Side-chain preferences of a nanobody against the TRIM9 fibronectin type-III domain

The site on the fibronectin type-III domain of the human E3 ubiquitin ligase TRIM9 poses a problem of mixed chemistry. Its beta strands and adjoining loops place aliphatic and aromatic side chains among acidic and basic ones, so a binder has to cover nonpolar surface while accommodating charges that are costly to remove from water. The binder examined here is a 123-residue nanobody. All structures described, and all gains, losses and neutral effects, are computational estimates rather than measurements.

Target sequence: VPATPILQLEECCTHNNSATLSWKQPPLSTVPADGYILELDDGNGGQFREVYVGKETMCTVDGLHFNSTYNARVKAFNKTGVSPYSKTLVLQTSEV

Starting nanobody: QVQLQESGGGLVQPGGSLRLSCAASGFSFDYDYMYWVRQAPEKGLEWVSTINDDGDLMYYKDSVKGRFTVSRDNAKNTLYLQMNSLKPEDAAQYYCAKESGGKISYGGSYPSRGQGTQVTVSS

Predicted structure:
Amino acid sequence: VPATPILQLEECCTHNNSATLSWKQPPLSTVPADGYILELDDGNGGQFREVYVGKETMCTVDGLHFNSTYNARVKAFNKTGVSPYSKTLVLQTSEV
Amino acid sequence: QVQLQESGGGLVQPGGSLRLSCAASGFSFDYDYMYWVRQAPEKGLEWVSTINDDGDLMYYKDSVKGRFTVSRDNAKNTLYLQMNSLKPEDAAQYYCAKESGGKISYGGSYPSRGQGTQVTVSS
Repeated sequence: VPATPILQLEECCTHNNSATLSWKQPPLSTVPADGYILELDDGNGGQFREVYVGKETMCTVDGLHFNSTYNARVKAFNKTGVSPYSKTLVLQTSEV
Repeated sequence: QVQLQESGGGLVQPGGSLRLSCAASGFSFDYDYMYWVRQAPEKGLEWVSTINDDGDLMYYKDSVKGRFTVSRDNAKNTLYLQMNSLKPEDAAQYYCAKESGGKISYGGSYPSRGQGTQVTVSS
């Protein structure tokens, strides 16, 4: 089972309708990940849903509502299983 | 140019089976993770399954695990979804999609996806 990845916001690349998130395995991790599951809530503090499932360690999510708060979390997977979720990251889209 | 074309949908009874195919061209299919997603009427796009580039790692949404099997044939540039024990809640337009380079639209869009194939489960 991979280690829980560390989720970060790329502030340079977060705008009024998009956000760029990146993640990485912790330092000294020895268990490789084959992929990651990024989840975002629906902007109303409700339910998380999978917005990216794949091998990349960075994702730009567009189509977000402006001036809105979203929560994000990520977990890693390999053939042996799925890690716990990262700490929840709060992001804010800018005004139009 | 990336082209993805789904086929194999149809009408089945609950408990029935279908095998979807996705013909791919215009990219290096054997280097990309591939995806199945689906969209039911009046609902957003829902992720169903992911398969790695070699076809030896498959991951499924919990509600289809054990019933659906994703596979790929890299020599034929084709992705498959075997759907068994179909339920009315599986009825949807099914799309294959390729890795987006880490760019997606909220609401479940995968920008590189086909036109879809309809699966209908009558009860």

Residues are numbered sequentially along each chain, without an antibody numbering scheme. In the starting model, the binder's CDR1 loop lies against target Val53, Gly54 and Lys55, and CDR2 meets the patch around target Phe77 and Lys79. CDR3 forms backbone hydrogen bonds with the strand carrying target Thr60 and Asp62. Each mutant is made from, and compared with, the best design so far, called the template.

A first look at L57Y suggests that it hurts predicted binding. In the template, binder Leu57 of CDR2 rests against target Asp34, Phe77 and Lys79. The tyrosine mutant yields no reliable model of the complex, so its contacts are unknown. A rigid phenol ring may fit this patch less well than leucine does, and the starting design remains the template.

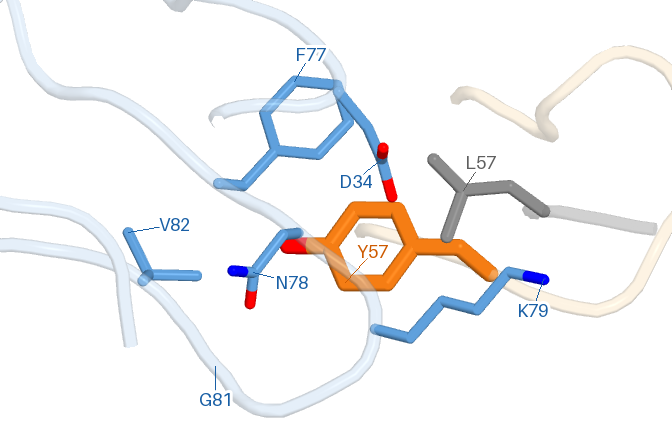
The L57Y swap, with the old side chain in gray, the new one in orange, and target residues including Asp34, Phe77 and Lys79 in blue. Dashes in these pictures mark polar contacts in a single prediction; the discussion ignores those that don't recur across predictions.

The result for Y33Q is poorer predicted binding. Binder Tyr33, in CDR1, hydrogen-bonds to the backbone of target Asp34 and lies against target Gly54 and Lys55. With glutamine, the nanobody cannot be placed with confidence. Glutamine can form hydrogen bonds but has no broad ring face, which suggests that polarity alone is insufficient here.

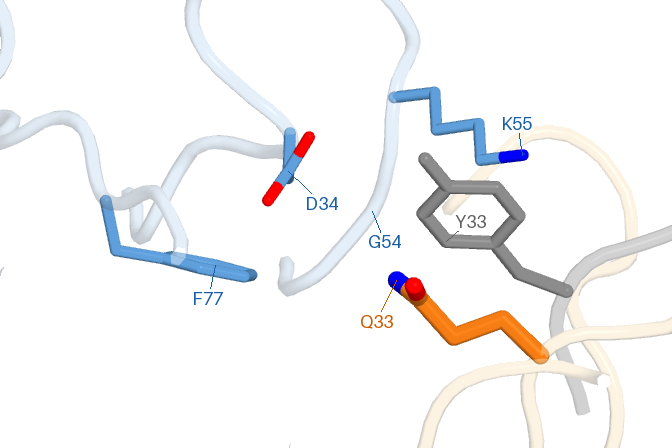
The Y33Q swap beside target Asp34, Gly54, Lys55 and Phe77.

For Y59T, the computed call is better binding. Binder Tyr59 of CDR2 contacts target Ile37 and Val82, whereas the smaller threonine meets target Phe77. Elsewhere, binder Tyr33 and Glu99 stop packing against target Gly54 and Tyr52, respectively, and binder Gly102 loses its backbone hydrogen bond to target Thr60. These contacts do not readily explain the gain, although a compact side chain may let CDR2 settle more comfortably. Y59T enters the template.

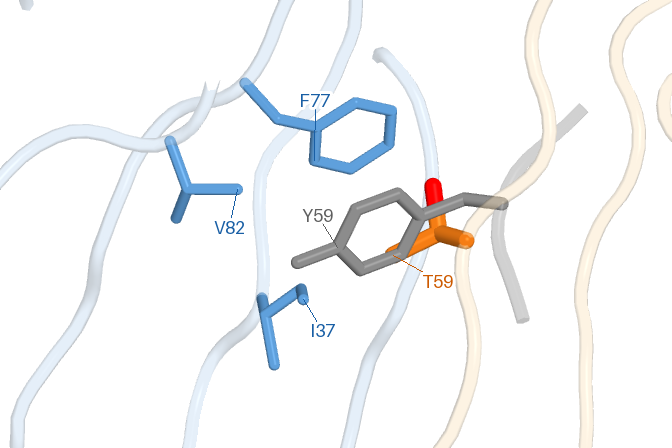
The Y59T swap with target Ile37, Phe77 and Val82.

Should Y33L be made, recognition of the target is expected to deteriorate sharply. Binder Tyr33 in this template still bonds to the backbone of target Asp34 and leans on target Lys55, while the leucine mutant has no dependable bound arrangement. Leucine is nonpolar but shorter than tyrosine and not flat, so hydrophobicity alone also appears inadequate.

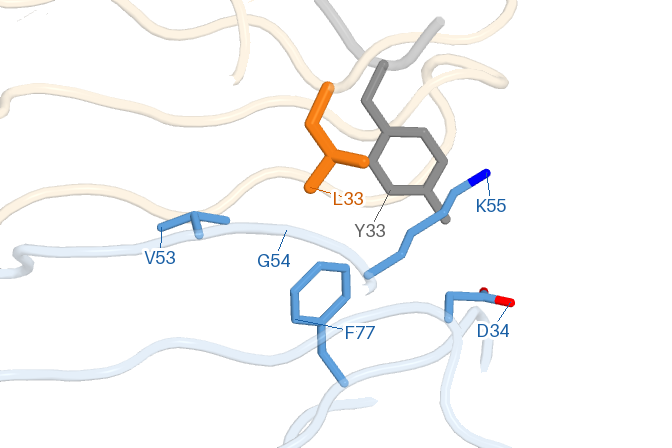
The Y33L swap near target Asp34, Val53, Lys55 and Phe77.

In the G102N mutant, modelled recognition of the target is better. Binder Gly102, in CDR3, has no persistent contact in the template. Asparagine lies against target Glu56 and restores the backbone hydrogen bond to target Thr60. Because asparagine allows the main chain less freedom than glycine, it may steady the loop alongside the target strand. Binder Glu99 also ceases to sit close to target Glu56, plausibly easing repulsion between the acids. The template now carries Y59T and G102N.

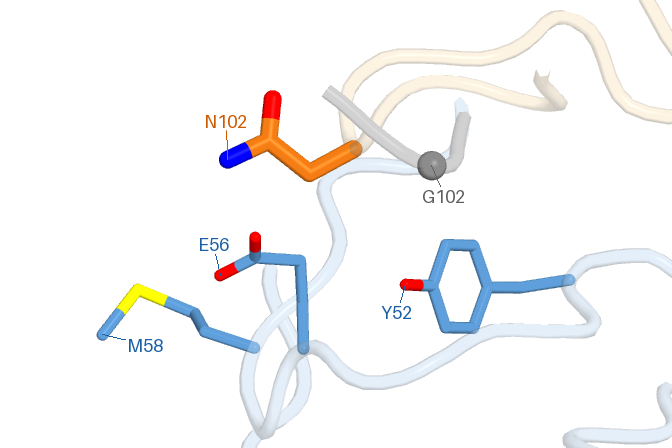
The G102N swap with target Tyr52, Glu56 and Met58.

An assessment of Y33S suggests that it greatly hurts predicted binding. Serine keeps a hydroxyl group but holds it close to the main chain, probably too far away to replace the bond from binder Tyr33 to target Asp34. It also offers little surface to target Lys55. No trustworthy complex emerges to confirm this reading.

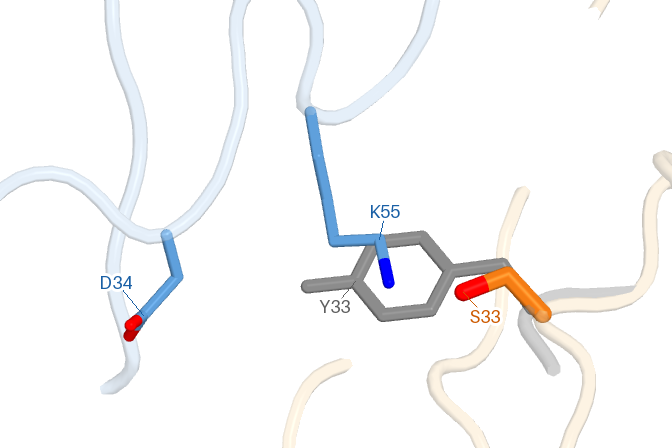
The Y33S mutant laid onto the earlier design's pose, with target Asp34 and Lys55.

The result for Y33L, now on the template containing G102N, is again much poorer predicted binding. The contacts of binder Tyr33 with target Asp34 and Lys55 give way to an uncertain placement of the nanobody. The improvement in CDR3 evidently does not compensate for leucine at this CDR1 position.

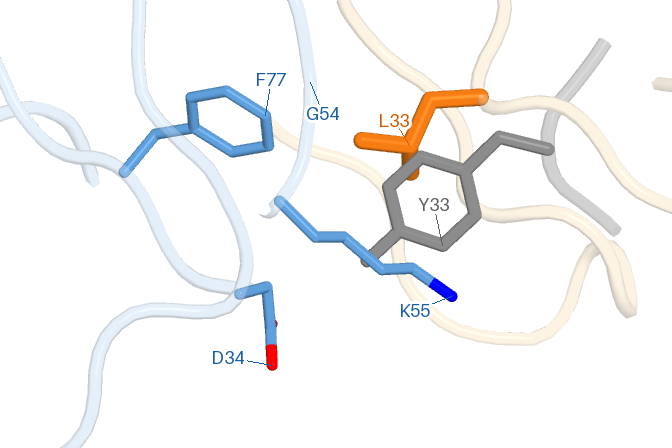
The Y33L swap beside target Asp34, Gly54, Lys55 and Phe77.

For D56Y, the computed call is far worse binding. Binder Asp56 of CDR2 forms a salt bridge with target Lys79. Tyrosine instead hydrogen-bonds to target Asp34 and lies against it and target Phe77, Asn78 and Lys79. The nanobody shifts, bringing its Tyr33 against target Val53, Gly54 and Phe77, while its Tyr35 and Trp47 lose their packing with target Val53 and its Leu45 loses a backbone hydrogen bond to target Arg49. The new contacts apparently cannot repay the loss of the charge pair and the disturbance elsewhere.

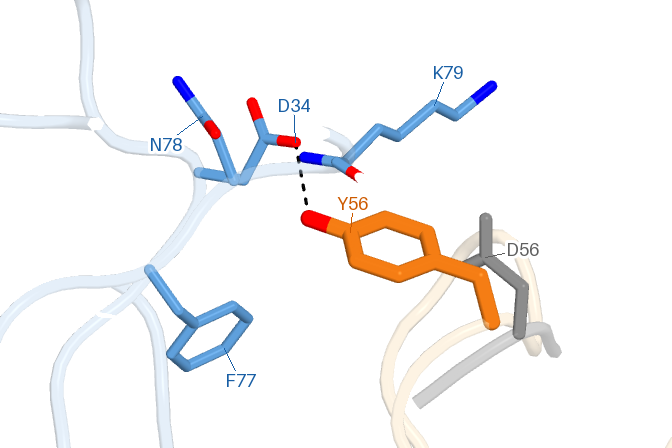
The D56Y swap, with the old binder laid onto the new pose, near target Asp34, Phe77, Asn78 and Lys79.

Should Y33W be made, recognition of the target is expected to improve. Tryptophan gives up the hydrogen bond from binder Tyr33 to target Asp34, but keeps contact with target Lys55 and extends to target Gly54 and Phe77. Binder Asp56 also gains packing against target Lys79. Together with the glutamine, leucine and serine mutants, this implies that a broad aromatic face matters more here than the hydroxyl. Y33W joins Y59T and G102N in the template.

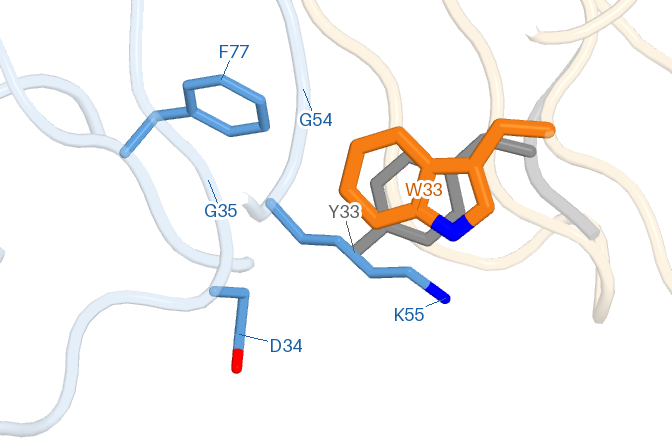
The Y33W swap among target Asp34, Gly35, Gly54, Lys55 and Phe77.

In the I104L mutant, modelled recognition is essentially intact. Binder Ile104 of CDR3 contacts target Val51, Cys59 and Val61, and its backbone pairs with target Thr60 and Asp62. Leucine retains only the Val51 contact, and binder Asn102 loses its backbone bond to target Thr60. Beta-branched isoleucine generally favors extended strands, which could account for the lost pairing, but the contacts do not explain the neutral outcome. The template keeps isoleucine.

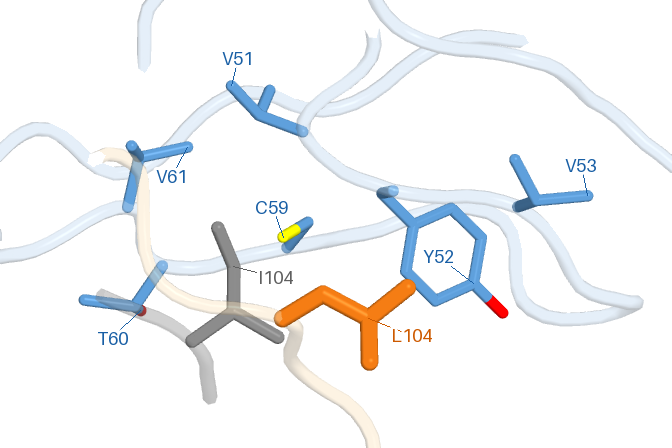
The I104L swap with target Val51, Cys59, Thr60 and Val61.

An assessment of Y106N suggests that it is roughly neutral for predicted binding. Binder Tyr106 of CDR3 lies among target Leu40, Arg49, Val51, Val61 and Leu64, with hydrogen bonds from its backbone to target Arg49 and Asp62. Asparagine replaces these with a hydrogen bond to the backbone of target Gly63. Binder Asn102 and Ile104 also lose their bonds to target Thr60, and Ile104 leaves target Cys59. Why such losses cost so little is unclear, and the swap is not adopted.

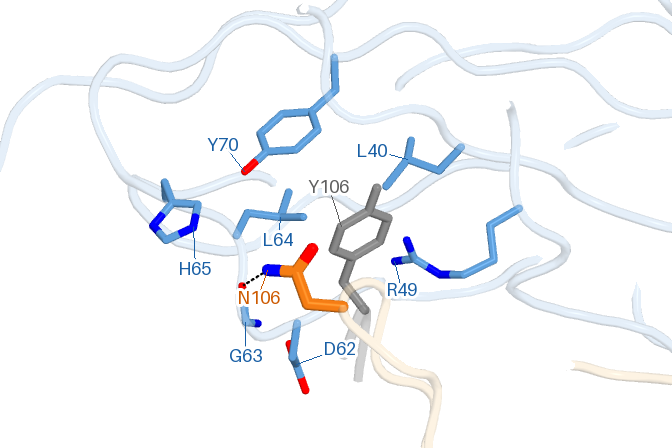
The Y106N swap near target Leu40, Arg49, Asp62, Gly63 and Leu64.

The result for L57K is much poorer predicted binding. Binder Leu57 sits against target Asp34, Phe77, Asn78 and Lys79 in this template, and the lysine mutant gives no credible docked structure. Although lysine could in principle pair with target Asp34, the cost of placing its charge beside the target's Phe77 and Lys79 may be greater.

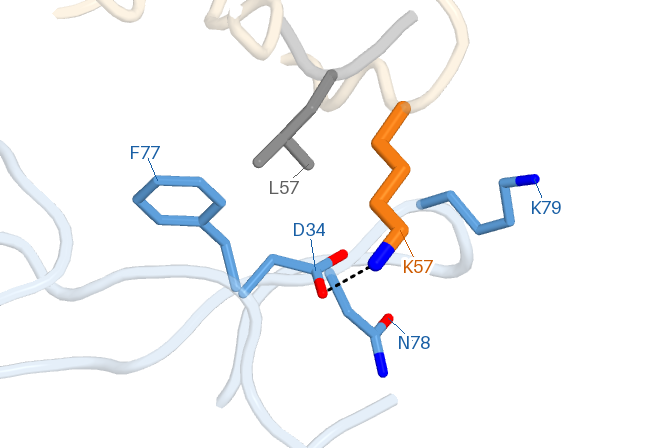
The L57K swap beside target Asp34, Phe77, Asn78 and Lys79.

For T59W, the computed call is far worse binding. Tryptophan preserves the contact of binder Thr59 with target Phe77 and adds target Gly81 and Val82, so lost contacts are not the explanation. Threonine outperforms both tyrosine and tryptophan here, which suggests that a large ring is accommodated only with some strain.

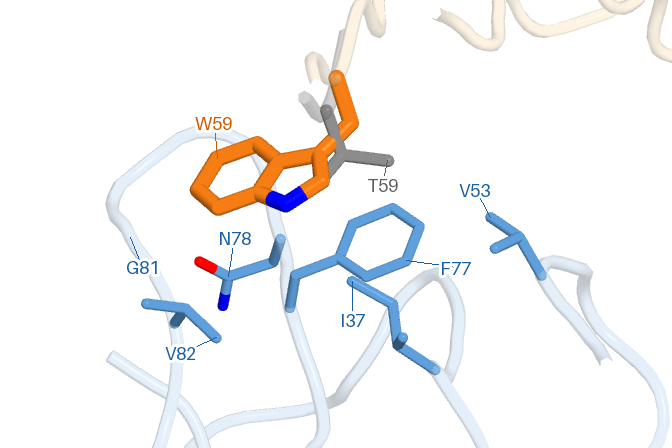
The T59W swap with target Ile37, Phe77, Gly81 and Val82.

Should L57F be made, recognition of the target is expected to deteriorate markedly. Phenylalanine still reaches target Asn78 and Lys79 but lacks the contacts of binder Leu57 with target Asp34 and Phe77. The salt bridge between binder framework Asp62 and target Lys75 disappears, and binder Glu99 again approaches the like charge of target Glu56. With tyrosine and lysine also unfavorable, the position appears to suit a medium-sized, uncharged aliphatic side chain.

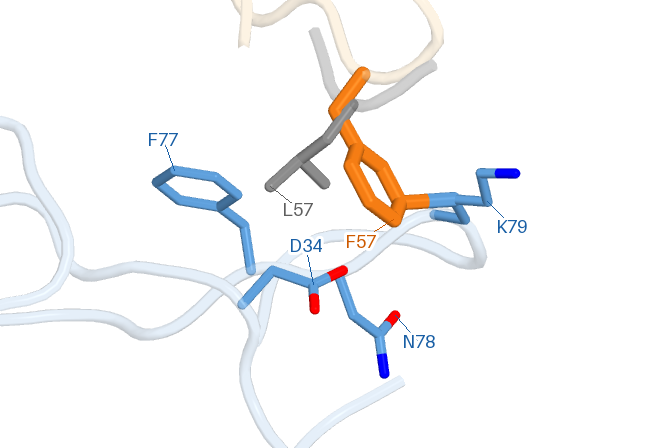
The L57F swap near target Asp34, Phe77, Asn78 and Lys79.

In the G107W mutant, modelled recognition is about the same. Binder Gly107 of CDR3 only grazes target Arg49, whereas tryptophan rests against it. An indole ring can interact favorably with arginine, but any benefit here may be offset by the cost of fitting a bulky residue into the loop. Glycine stays in the template.

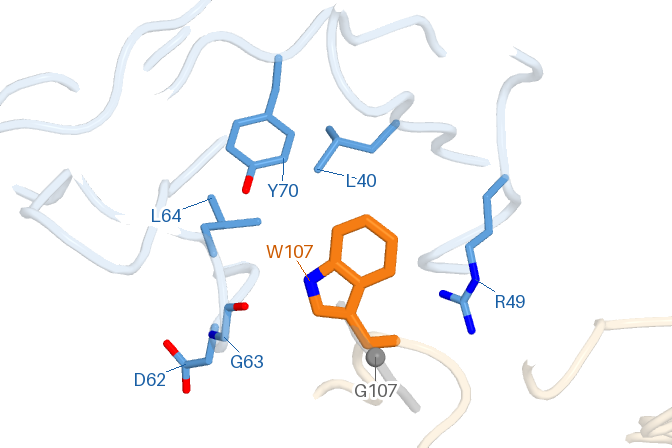
The G107W swap with target Leu40, Arg49, Leu64 and Tyr70.

An assessment of D56W suggests that it severely hurts predicted binding. Binder Asp56 both lies against target Lys79 and pairs with its charge, and the tryptophan mutant cannot be positioned reliably. As with D56Y, a small acid gives way to a large neutral ring, so the effects of lost charge and added bulk cannot be separated.

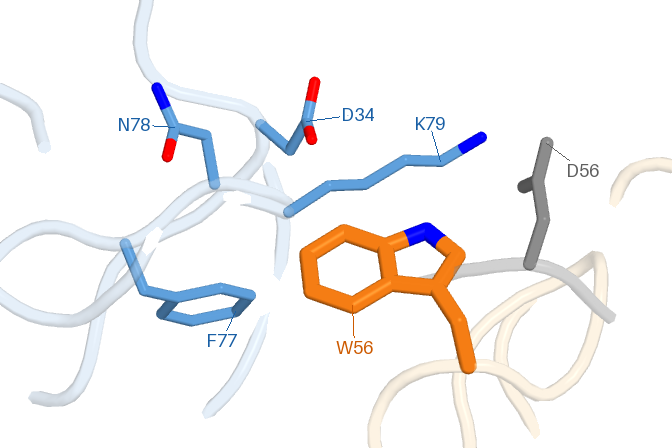
The D56W swap beside target Asp34, Phe77, Asn78 and Lys79.

The result for Y106Q is that predicted binding is largely unaffected. Glutamine trades the extensive contacts of binder Tyr106 for glancing ones with target Cys59, Thr60 and Asp62, and the nanobody shifts. Binder Glu99 gains a salt bridge to target Lys55, binder Ser105 meets target Tyr52, and binder Ile104 moves from target Val51 to Met58. Binder Trp47 leaves target Ile37, and binder Asn102 loses its backbone bond to target Thr60. Gains and losses may roughly cancel, and the template is unchanged.

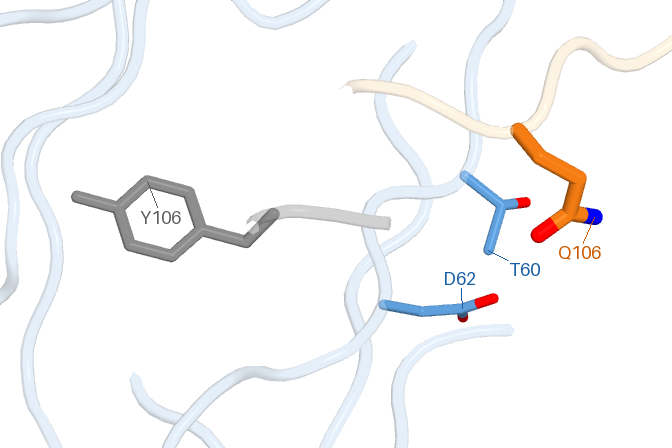
The Y106Q swap, with the old binder laid onto the new pose, near target Thr60 and Asp62.

For T50W, the computed call is far worse binding. Binder Thr50 of CDR2 contacts target Val53, as do binder Tyr35 and Trp47. The mutant has no well-defined bound structure, plausibly because an indole ring overfills this already occupied space. Threonine is retained.

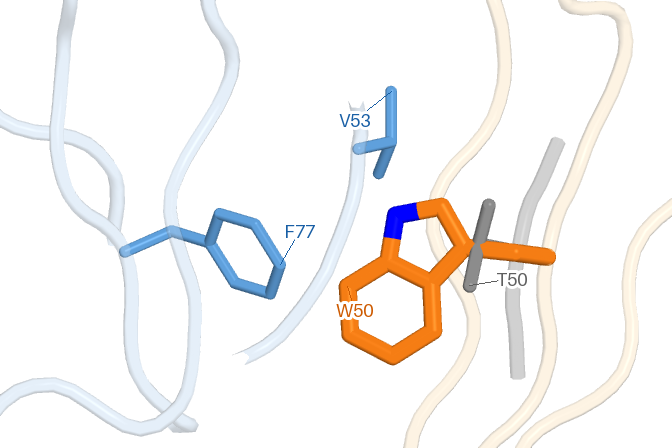
The T50W swap with target Val53 and Phe77.

The best design overall carries Y33W, Y59T and G102N. It is predicted to bind far better than the starting nanobody, and its interface is modelled with confidence.

Final sequence: QVQLQESGGGLVQPGGSLRLSCAASGFSFDYDWMYWVRQAPEKGLEWVSTINDDGDLMTYKDSVKGRFTVSRDNAKNTLYLQMNSLKPEDAAQYYCAKESGNKISYGGSYPSRGQGTQVTVSS

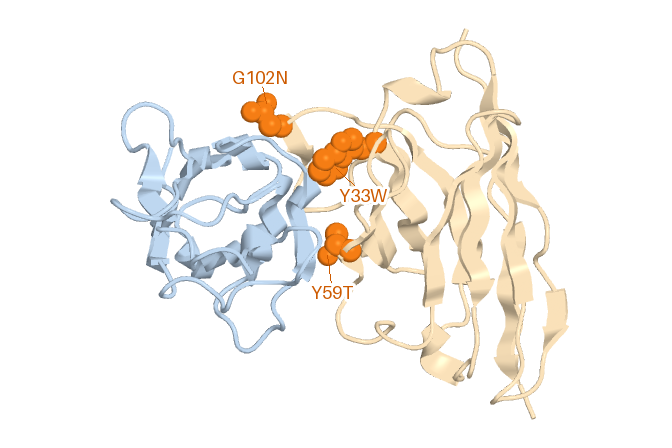
The whole final complex, with the target in pale blue, the binder in pale orange, and the side chains introduced by Y33W, Y59T and G102N as orange spheres.

The predictions favor a binder closely fitted to the target surface around Val53, Phe77 and Lys79. Binder position 33 calls for a broad aromatic ring, with tryptophan ahead of tyrosine. In CDR2, the preferred residues among those tried are a small threonine at 50 against target Val53, aspartate at 56 opposite target Lys79, and leucine at 57 and threonine at 59 against target Phe77. Binder Tyr35 and Trp47 add packing around target Val53, and binder Lys61 and Asp62 form salt bridges with target Glu50 and Lys75, respectively, although no swap tests these positions.

In CDR3, the predictions favor asparagine over glycine at binder position 102, where the backbone pairs with target Thr60. Binder positions 104, 106 and 107 tolerate the swaps tried without benefiting from them, even though Ile104 and Tyr106 make extensive contacts. The changes to avoid, according to the models, are non-aromatic residues at binder position 33, aromatic rings at 50, 56, 57 or 59, and a positive charge at 57.